The target, a Pseudomonadaceae protein with an antitoxin Xre/MbcA/ParS-like toxin-binding domain: MVRSASEIELIKAATDLFVGDEQRTAEWLNMPAKALNGRRPINMTNSDAELRLALDLIGRLQHGIFT

The starting antibody Fv: VH: EVQLVESGAEVKKPGSSVKVSCKASGDTSSEYFLSWVRQAPGQGLEWMGGIVDFANIVNYAQKFQGRVTITADESTSTAYMELSSLRSEDTAVYYCARGEMRSSPGTPPSYVKEVWGQGTTVTVSS VL: QSALTQPASVSGSLGQSVTISCTGSSSFSIGDRIVSWYQQHPGKAPNLMIYDTNRLSGVSNRFSGSKSGNTASLTISGLQAEDEADYYCSSFFRLYPVVFGGGTKLTVL

The site combines a hydrophobic patch (Leu17, Phe18, Trp28, Leu57, Leu61), several charged residues (Asp16, Arg24, Lys34, Arg60) and a tail ending at Thr67. Antibody residues are marked heavy or light, and unmarked residues belong to the target. Numbering is sequential along each chain.

All structures and outcomes here are computed predictions, not measurements. Each variant is compared with its parent, the best design so far, and only improved variants are carried forward.

Q: Does the variant with heavy Ser35Met and light Arg94Tyr hold the target more tightly?

A: Seemingly not; its predicted grip loosens. Light Arg94 makes a salt bridge and a backbone hydrogen bond with Asp16, and tyrosine trades both for contact with Gln62. That probably hurts, although heavy Ser35Met, which has no stable contact before or after, may contribute.

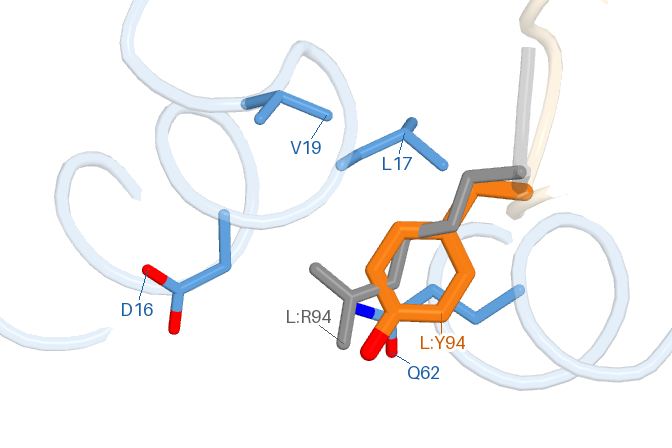
Light Arg94Tyr near Asp16 and Gln62, with the old side chain gray, the new one orange and target residues blue. Here and below, any dashes link polar atoms that lie close in one sampled model; some don't hold up in repeat predictions, and the text doesn't count them.

Q: Do heavy Tyr111Asp and light Ile34Val, Phe92Leu and Arg94Leu make a tighter or a looser binder?

A: Far looser, by prediction, with no reliable placement on the target. In the parent, light Phe92 lies against Ile65 and Thr67, light Arg94 pairs with Asp16, and the other two positions are peripheral. Leucine offers neither ring nor charge, which may explain the loss.

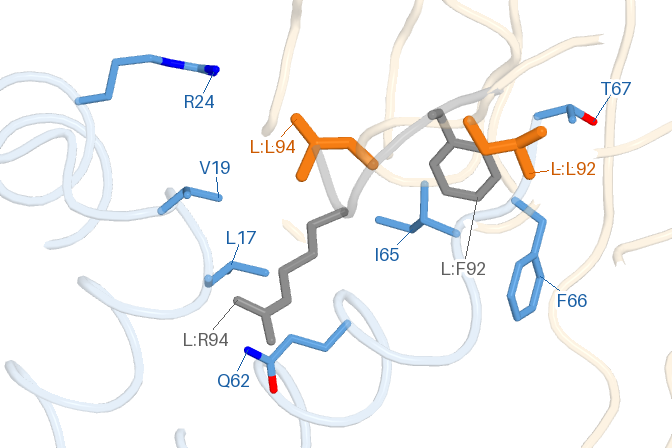
Light Arg94Leu and Phe92Leu overlaid on the parent's pose, near Gln62, Ile65 and Thr67.

Q: Do heavy Val52Thr and Phe54Leu sacrifice binding strength?

A: Yes, much predicted strength is lost, and no convincing complex forms. Heavy Phe54 normally rests against Ala35, Leu57 and Leu61, while heavy Val52 grazes Leu61. A smaller leucine beside a polar threonine probably covers this greasy surface poorly.

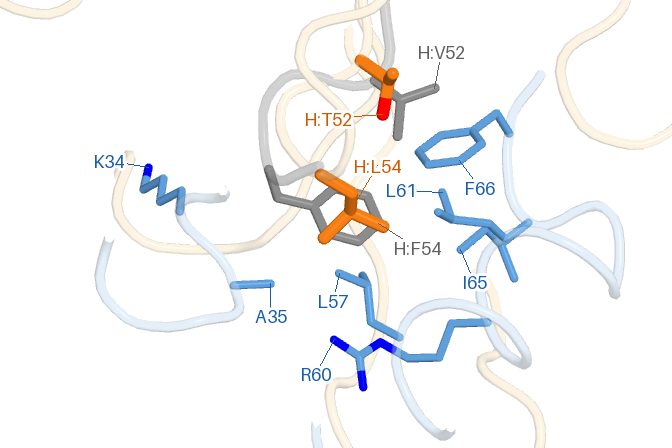
Heavy Phe54Leu and Val52Thr near Ala35, Leu57 and Leu61.

Q: With heavy Ala55Phe and Tyr111Ile, is binding tightened or loosened?

A: Greatly loosened in the model, which finds no dependable pose. Heavy Ala55 sits against Leu61 with its backbone hydrogen-bonded to Trp28, so a ring there may be too bulky. Heavy Tyr111 only brushes the tail, but its loss could also matter.

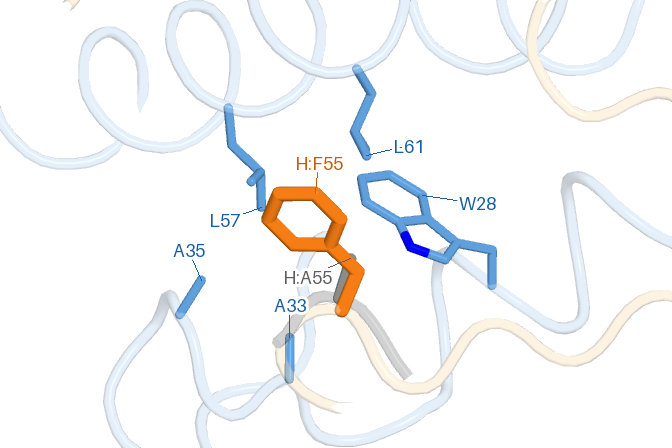
Heavy Ala55Phe near Trp28 and Leu61.

Q: Is there any binding benefit from heavy Phe54Leu, Asn56Asp, Ile57Val and Val58Ile?

A: None. They are a large predicted liability and leave the pose uncertain. The side chains at heavy 54 and 57 shrink where they covered Trp28, Leu57 and Leu61, plausibly weakening the packing. Aspartate also cannot donate heavy Asn56's hydrogen bond to the Pro32 backbone.

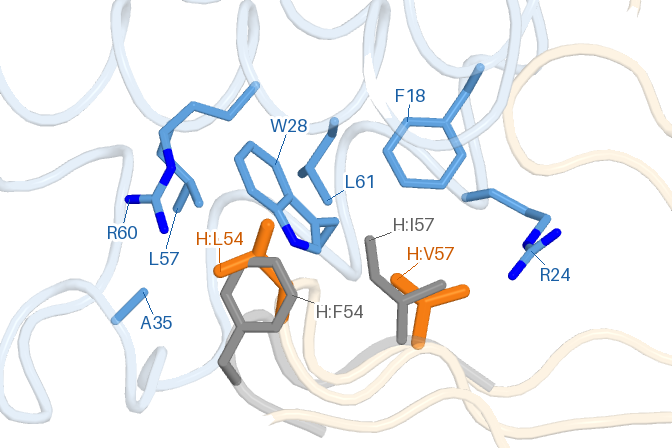
Heavy Phe54Leu and Ile57Val near Trp28, Leu57 and Leu61.

Q: Is the effect of heavy Ser103Lys and light Ile34His on affinity positive, negative or null?

A: Positive, as computed, and this variant becomes the parent. Light His34 reaches Thr67, where isoleucine made no lasting contact, while heavy 103 loses a faint touch on Arg60. The added tail contact may be what helps, but neither mutation is tested alone.

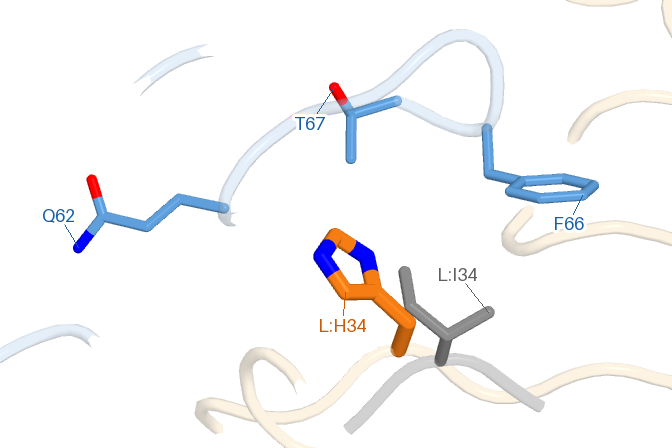
Light Ile34His near Gln62, Phe66 and Thr67.

Q: Does the variant with heavy Phe54Ile and light Phe93Pro hold on more tightly?

A: Seemingly not; its modelled grip loosens sharply, leaving no trustworthy pose. It removes the rings that meet Leu57 and Leu61 (heavy Phe54) and Val19 (light Phe93). Proline may also distort the light-chain loop.

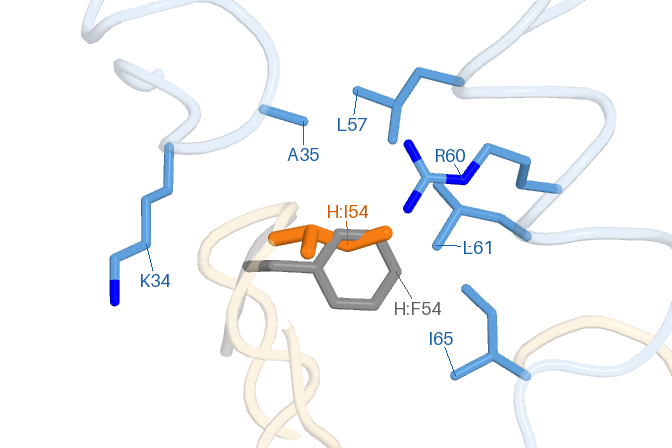
Heavy Phe54Ile near Lys34, Leu57 and Leu61.

Q: Relative to the parent, is the variant with heavy Asp53Ala and light Arg94Ile tighter or looser?

A: Much looser, by prediction, and it cannot be placed with confidence. Heavy Asp53 pairs with Lys34 and light Arg94 with Asp16. Neutral replacements cannot keep these salt bridges, a likely cause of the decline.

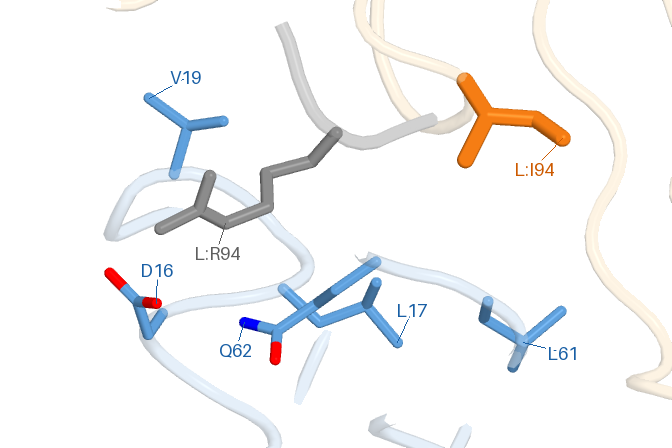
Light Arg94Ile overlaid on the parent's pose, near Asp16 and Gln62.

Q: Do heavy Ile57Ala and light Tyr51His cost binding strength?

A: Yes, the predicted cost is large, and the pose is unresolved. Heavy Ile57 nestles among Phe18, Trp28 and Leu61, where alanine would probably leave a gap. Light Tyr51 only skims Thr67, though its share cannot be separated.

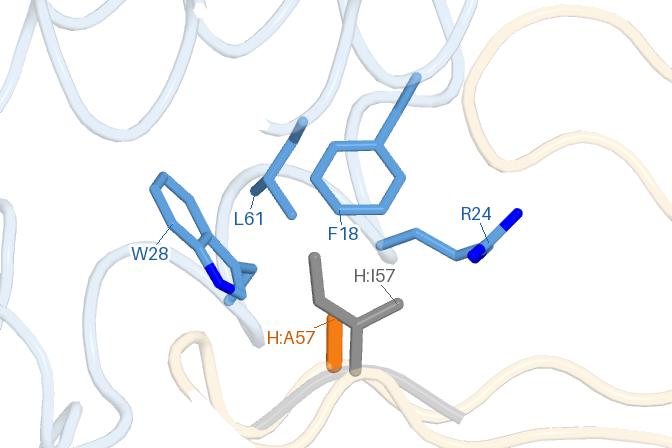
Heavy Ile57Ala near Phe18, Trp28 and Leu61.

Q: With heavy Arg102Ser, Gly106Thr and Thr107Lys plus light Phe92Tyr, is binding tightened or loosened?

A: Tightened, the model suggests, and all four are kept. None of these positions holds a stable contact in the parent. Now heavy Ser102 meets His63, heavy Thr106 and Lys107 graze it, and light Tyr92 lies against Ile65 and Phe66. Heavy Pro105 also gains Asp56 and Gly59, although heavy Phe54 loses Leu61. Broader coverage of this helix and the tail probably explains the gain.

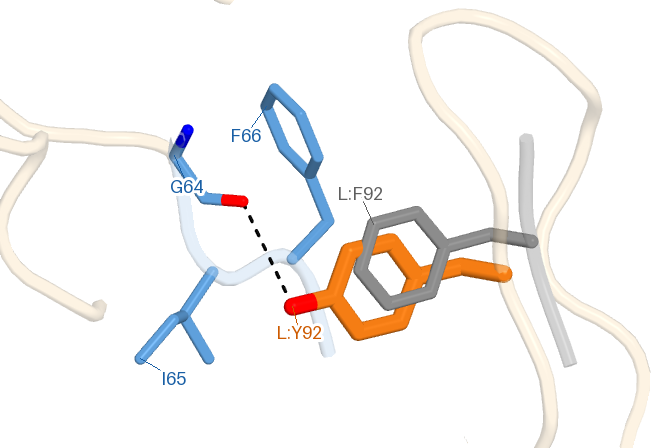
Light Phe92Tyr near Gly64, Ile65 and Phe66.

Q: Does any binding benefit come from heavy Asn59Met and Pro105Leu?

A: None; they are a predicted liability. Methionine loses heavy Asn59's hydrogen bond to Arg24. Heavy Leu105 touches His63 but gives up proline's backbone hydrogen bond to it, along with contacts to Asp56, Gly59 and Arg60. Either mutation could be responsible.

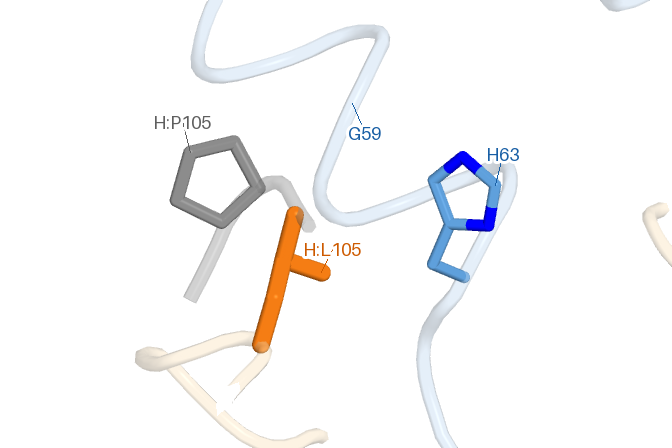
Heavy Pro105Leu near Gly59 and His63, with the parent overlaid on the variant's pose.

Q: Is the effect of light Asp32Gly and Tyr96Phe on affinity positive, negative or null?

A: Positive in the prediction, so both join the parent. Direct contacts do not explain why: light 32 has no stable partner, and either ring at light 96 meets Val19. The loops may settle differently, since light Tyr92 gains a hydrogen bond to the Phe66 backbone and light Phe93 and Arg94 gain contact with Val19.

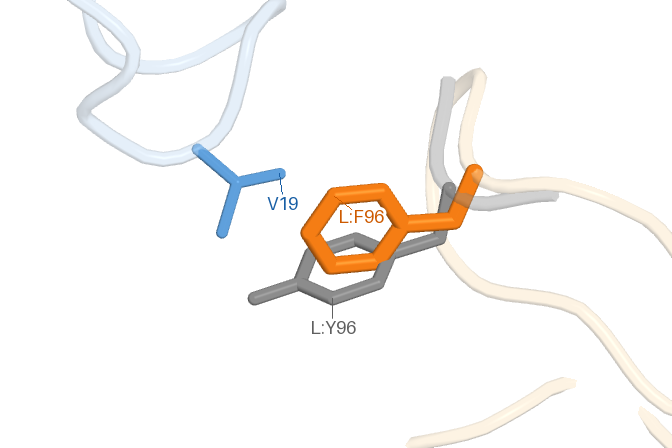
Light Tyr96Phe near Val19.

Q: Does the variant with heavy Ser35Asn, Asp53Trp, Asn56Leu and Asn59Trp grip more tightly?

A: Seemingly not; its predicted grip is far weaker. The Lys34 salt bridge disappears, as do hydrogen bonds to Arg24 and to the backbones of Pro32 and Thr67. New contacts, including heavy Trp59 against Phe18, apparently cannot replace these polar pairings.

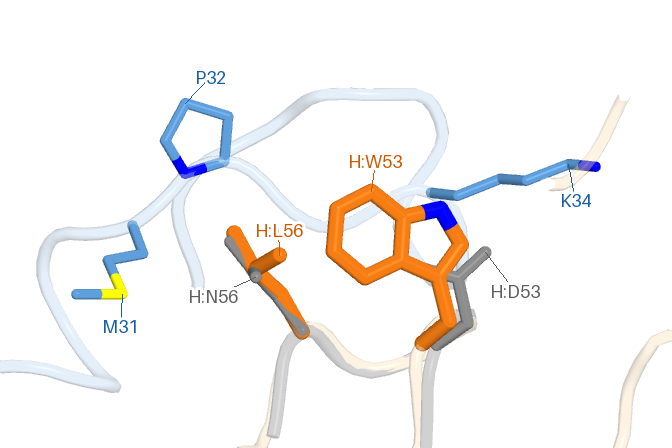
Heavy Asn56Leu and Asp53Trp near Met31, Pro32 and Lys34.

Q: Do heavy Pro108Tyr and light Tyr51Leu give a tighter or a looser binder?

A: Far looser, as modelled. Local changes are small: heavy 108 loses a glancing contact with His63, and light 51 still meets Ile65. The damage may be indirect, since heavy Trp47 and light Tyr38 let go of Thr67 and heavy Pro105 leaves Asp56.

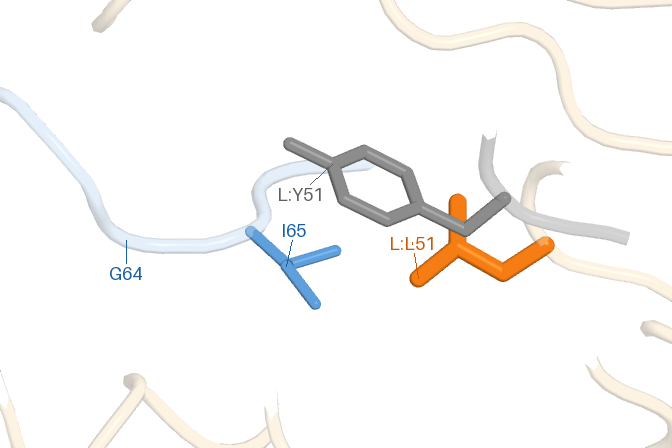
Light Tyr51Leu near Gly64 and Ile65.

Q: Do heavy Ile57Glu and light Tyr51Ile, Arg94Ile and Leu95Asp sacrifice binding strength?

A: Yes, predicted strength falls steeply, and no credible pose remains. Heavy Ile57 and light Leu95 cover hydrophobic residues including Leu17, Phe18, Trp28 and Phe66, where burying carboxylates should be costly. The arginine that pairs with Asp16 and a ring beside Ile65 also go.

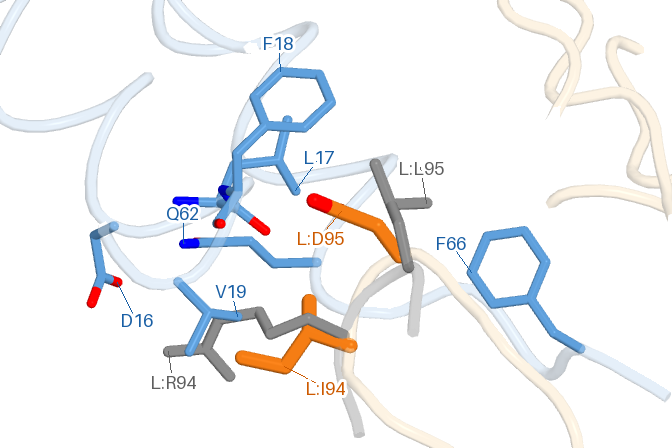
Light Arg94Ile and Leu95Asp overlaid on the parent's pose, near Asp16, Leu17 and Phe18.

Q: With heavy Asp53Thr and Ile57Tyr plus light Tyr92Met and Val98Asn, is binding tightened or loosened?

A: Loosened, by the look of the prediction, and the pose shifts. Heavy Tyr57 keeps Phe18 and Leu61 while exchanging Trp28 for Leu17, but heavy Thr53 loses the Lys34 salt bridge. Light Met92 drops the hydrogen bonds to the Gly64 and Phe66 backbones, and light Asn98 leaves Thr67. A poorly held tail probably contributes.

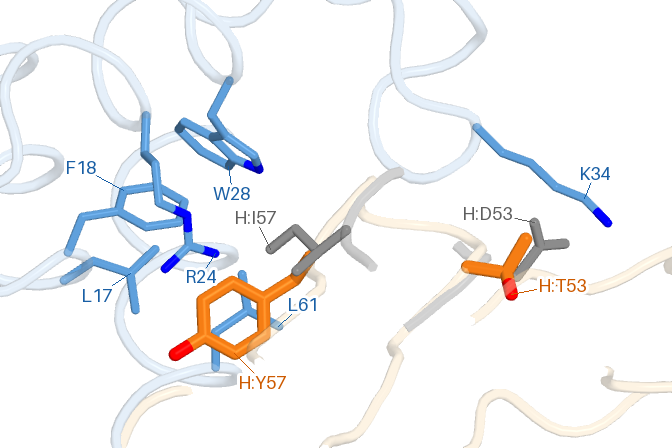
Heavy Ile57Tyr and Asp53Thr near Phe18, Trp28, Lys34 and Leu61.

Q: Is there any binding benefit from heavy Ile57Thr, Lys103Asn and Glu114Thr with light Arg94Leu?

A: None. The predicted harm is large, and the bound arrangement is unclear. Likely causes are a smaller, polar residue at heavy 57 facing the hydrophobic patch, a shorter reach from heavy 114 to its hydrogen-bond partner Thr67, and no charge at light 94 for Asp16.

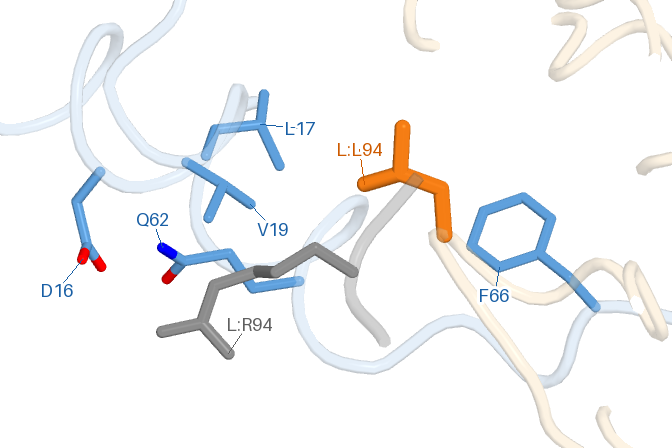
Light Arg94Leu overlaid on the parent's pose, near Asp16, Val19 and Gln62.

The best design carries heavy Arg102Ser, Ser103Lys, Gly106Thr and Thr107Lys with light Asp32Gly, Ile34His, Phe92Tyr and Tyr96Phe. It is predicted to bind far better than the start, with moderate confidence in its interface.

Its sequence: VH: EVQLVESGAEVKKPGSSVKVSCKASGDTSSEYFLSWVRQAPGQGLEWMGGIVDFANIVNYAQKFQGRVTITADESTSTAYMELSSLRSEDTAVYYCARGEMSKSPTKPPSYVKEVWGQGTTVTVSS VL: QSALTQPASVSGSLGQSVTISCTGSSSFSIGGRHVSWYQQHPGKAPNLMIYDTNRLSGVSNRFSGSKSGNTASLTISGLQAEDEADYYCSSYFRLFPVVFGGGTKLTVL

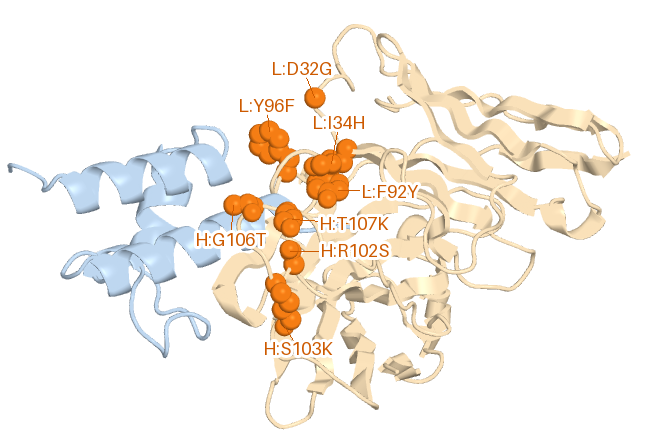
The final complex, with the target pale blue, the antibody pale orange and the mutated side chains as orange spheres.

Because every variant combines mutations, the preferences at single positions are inferences. On the hydrophobic patch, the predictions favor an aromatic ring at heavy 54, a small residue at heavy 55, and branched hydrophobic side chains at heavy 57 and light 95. Around it they favor matched polar partners: heavy Asp53 for Lys34, light Arg94 for Asp16, and heavy Asn56 and Asn59 for the Pro32 backbone and Arg24.

The predictions also favor heavy Ser102 and Pro105 beside His63, and a tail held by hydrogen bonds from light Tyr92 and heavy Ser35, Trp47 and Glu114. They disfavor shrinking or charging the hydrophobic anchors, crowding heavy 55, removing the salt bridges and releasing the tail.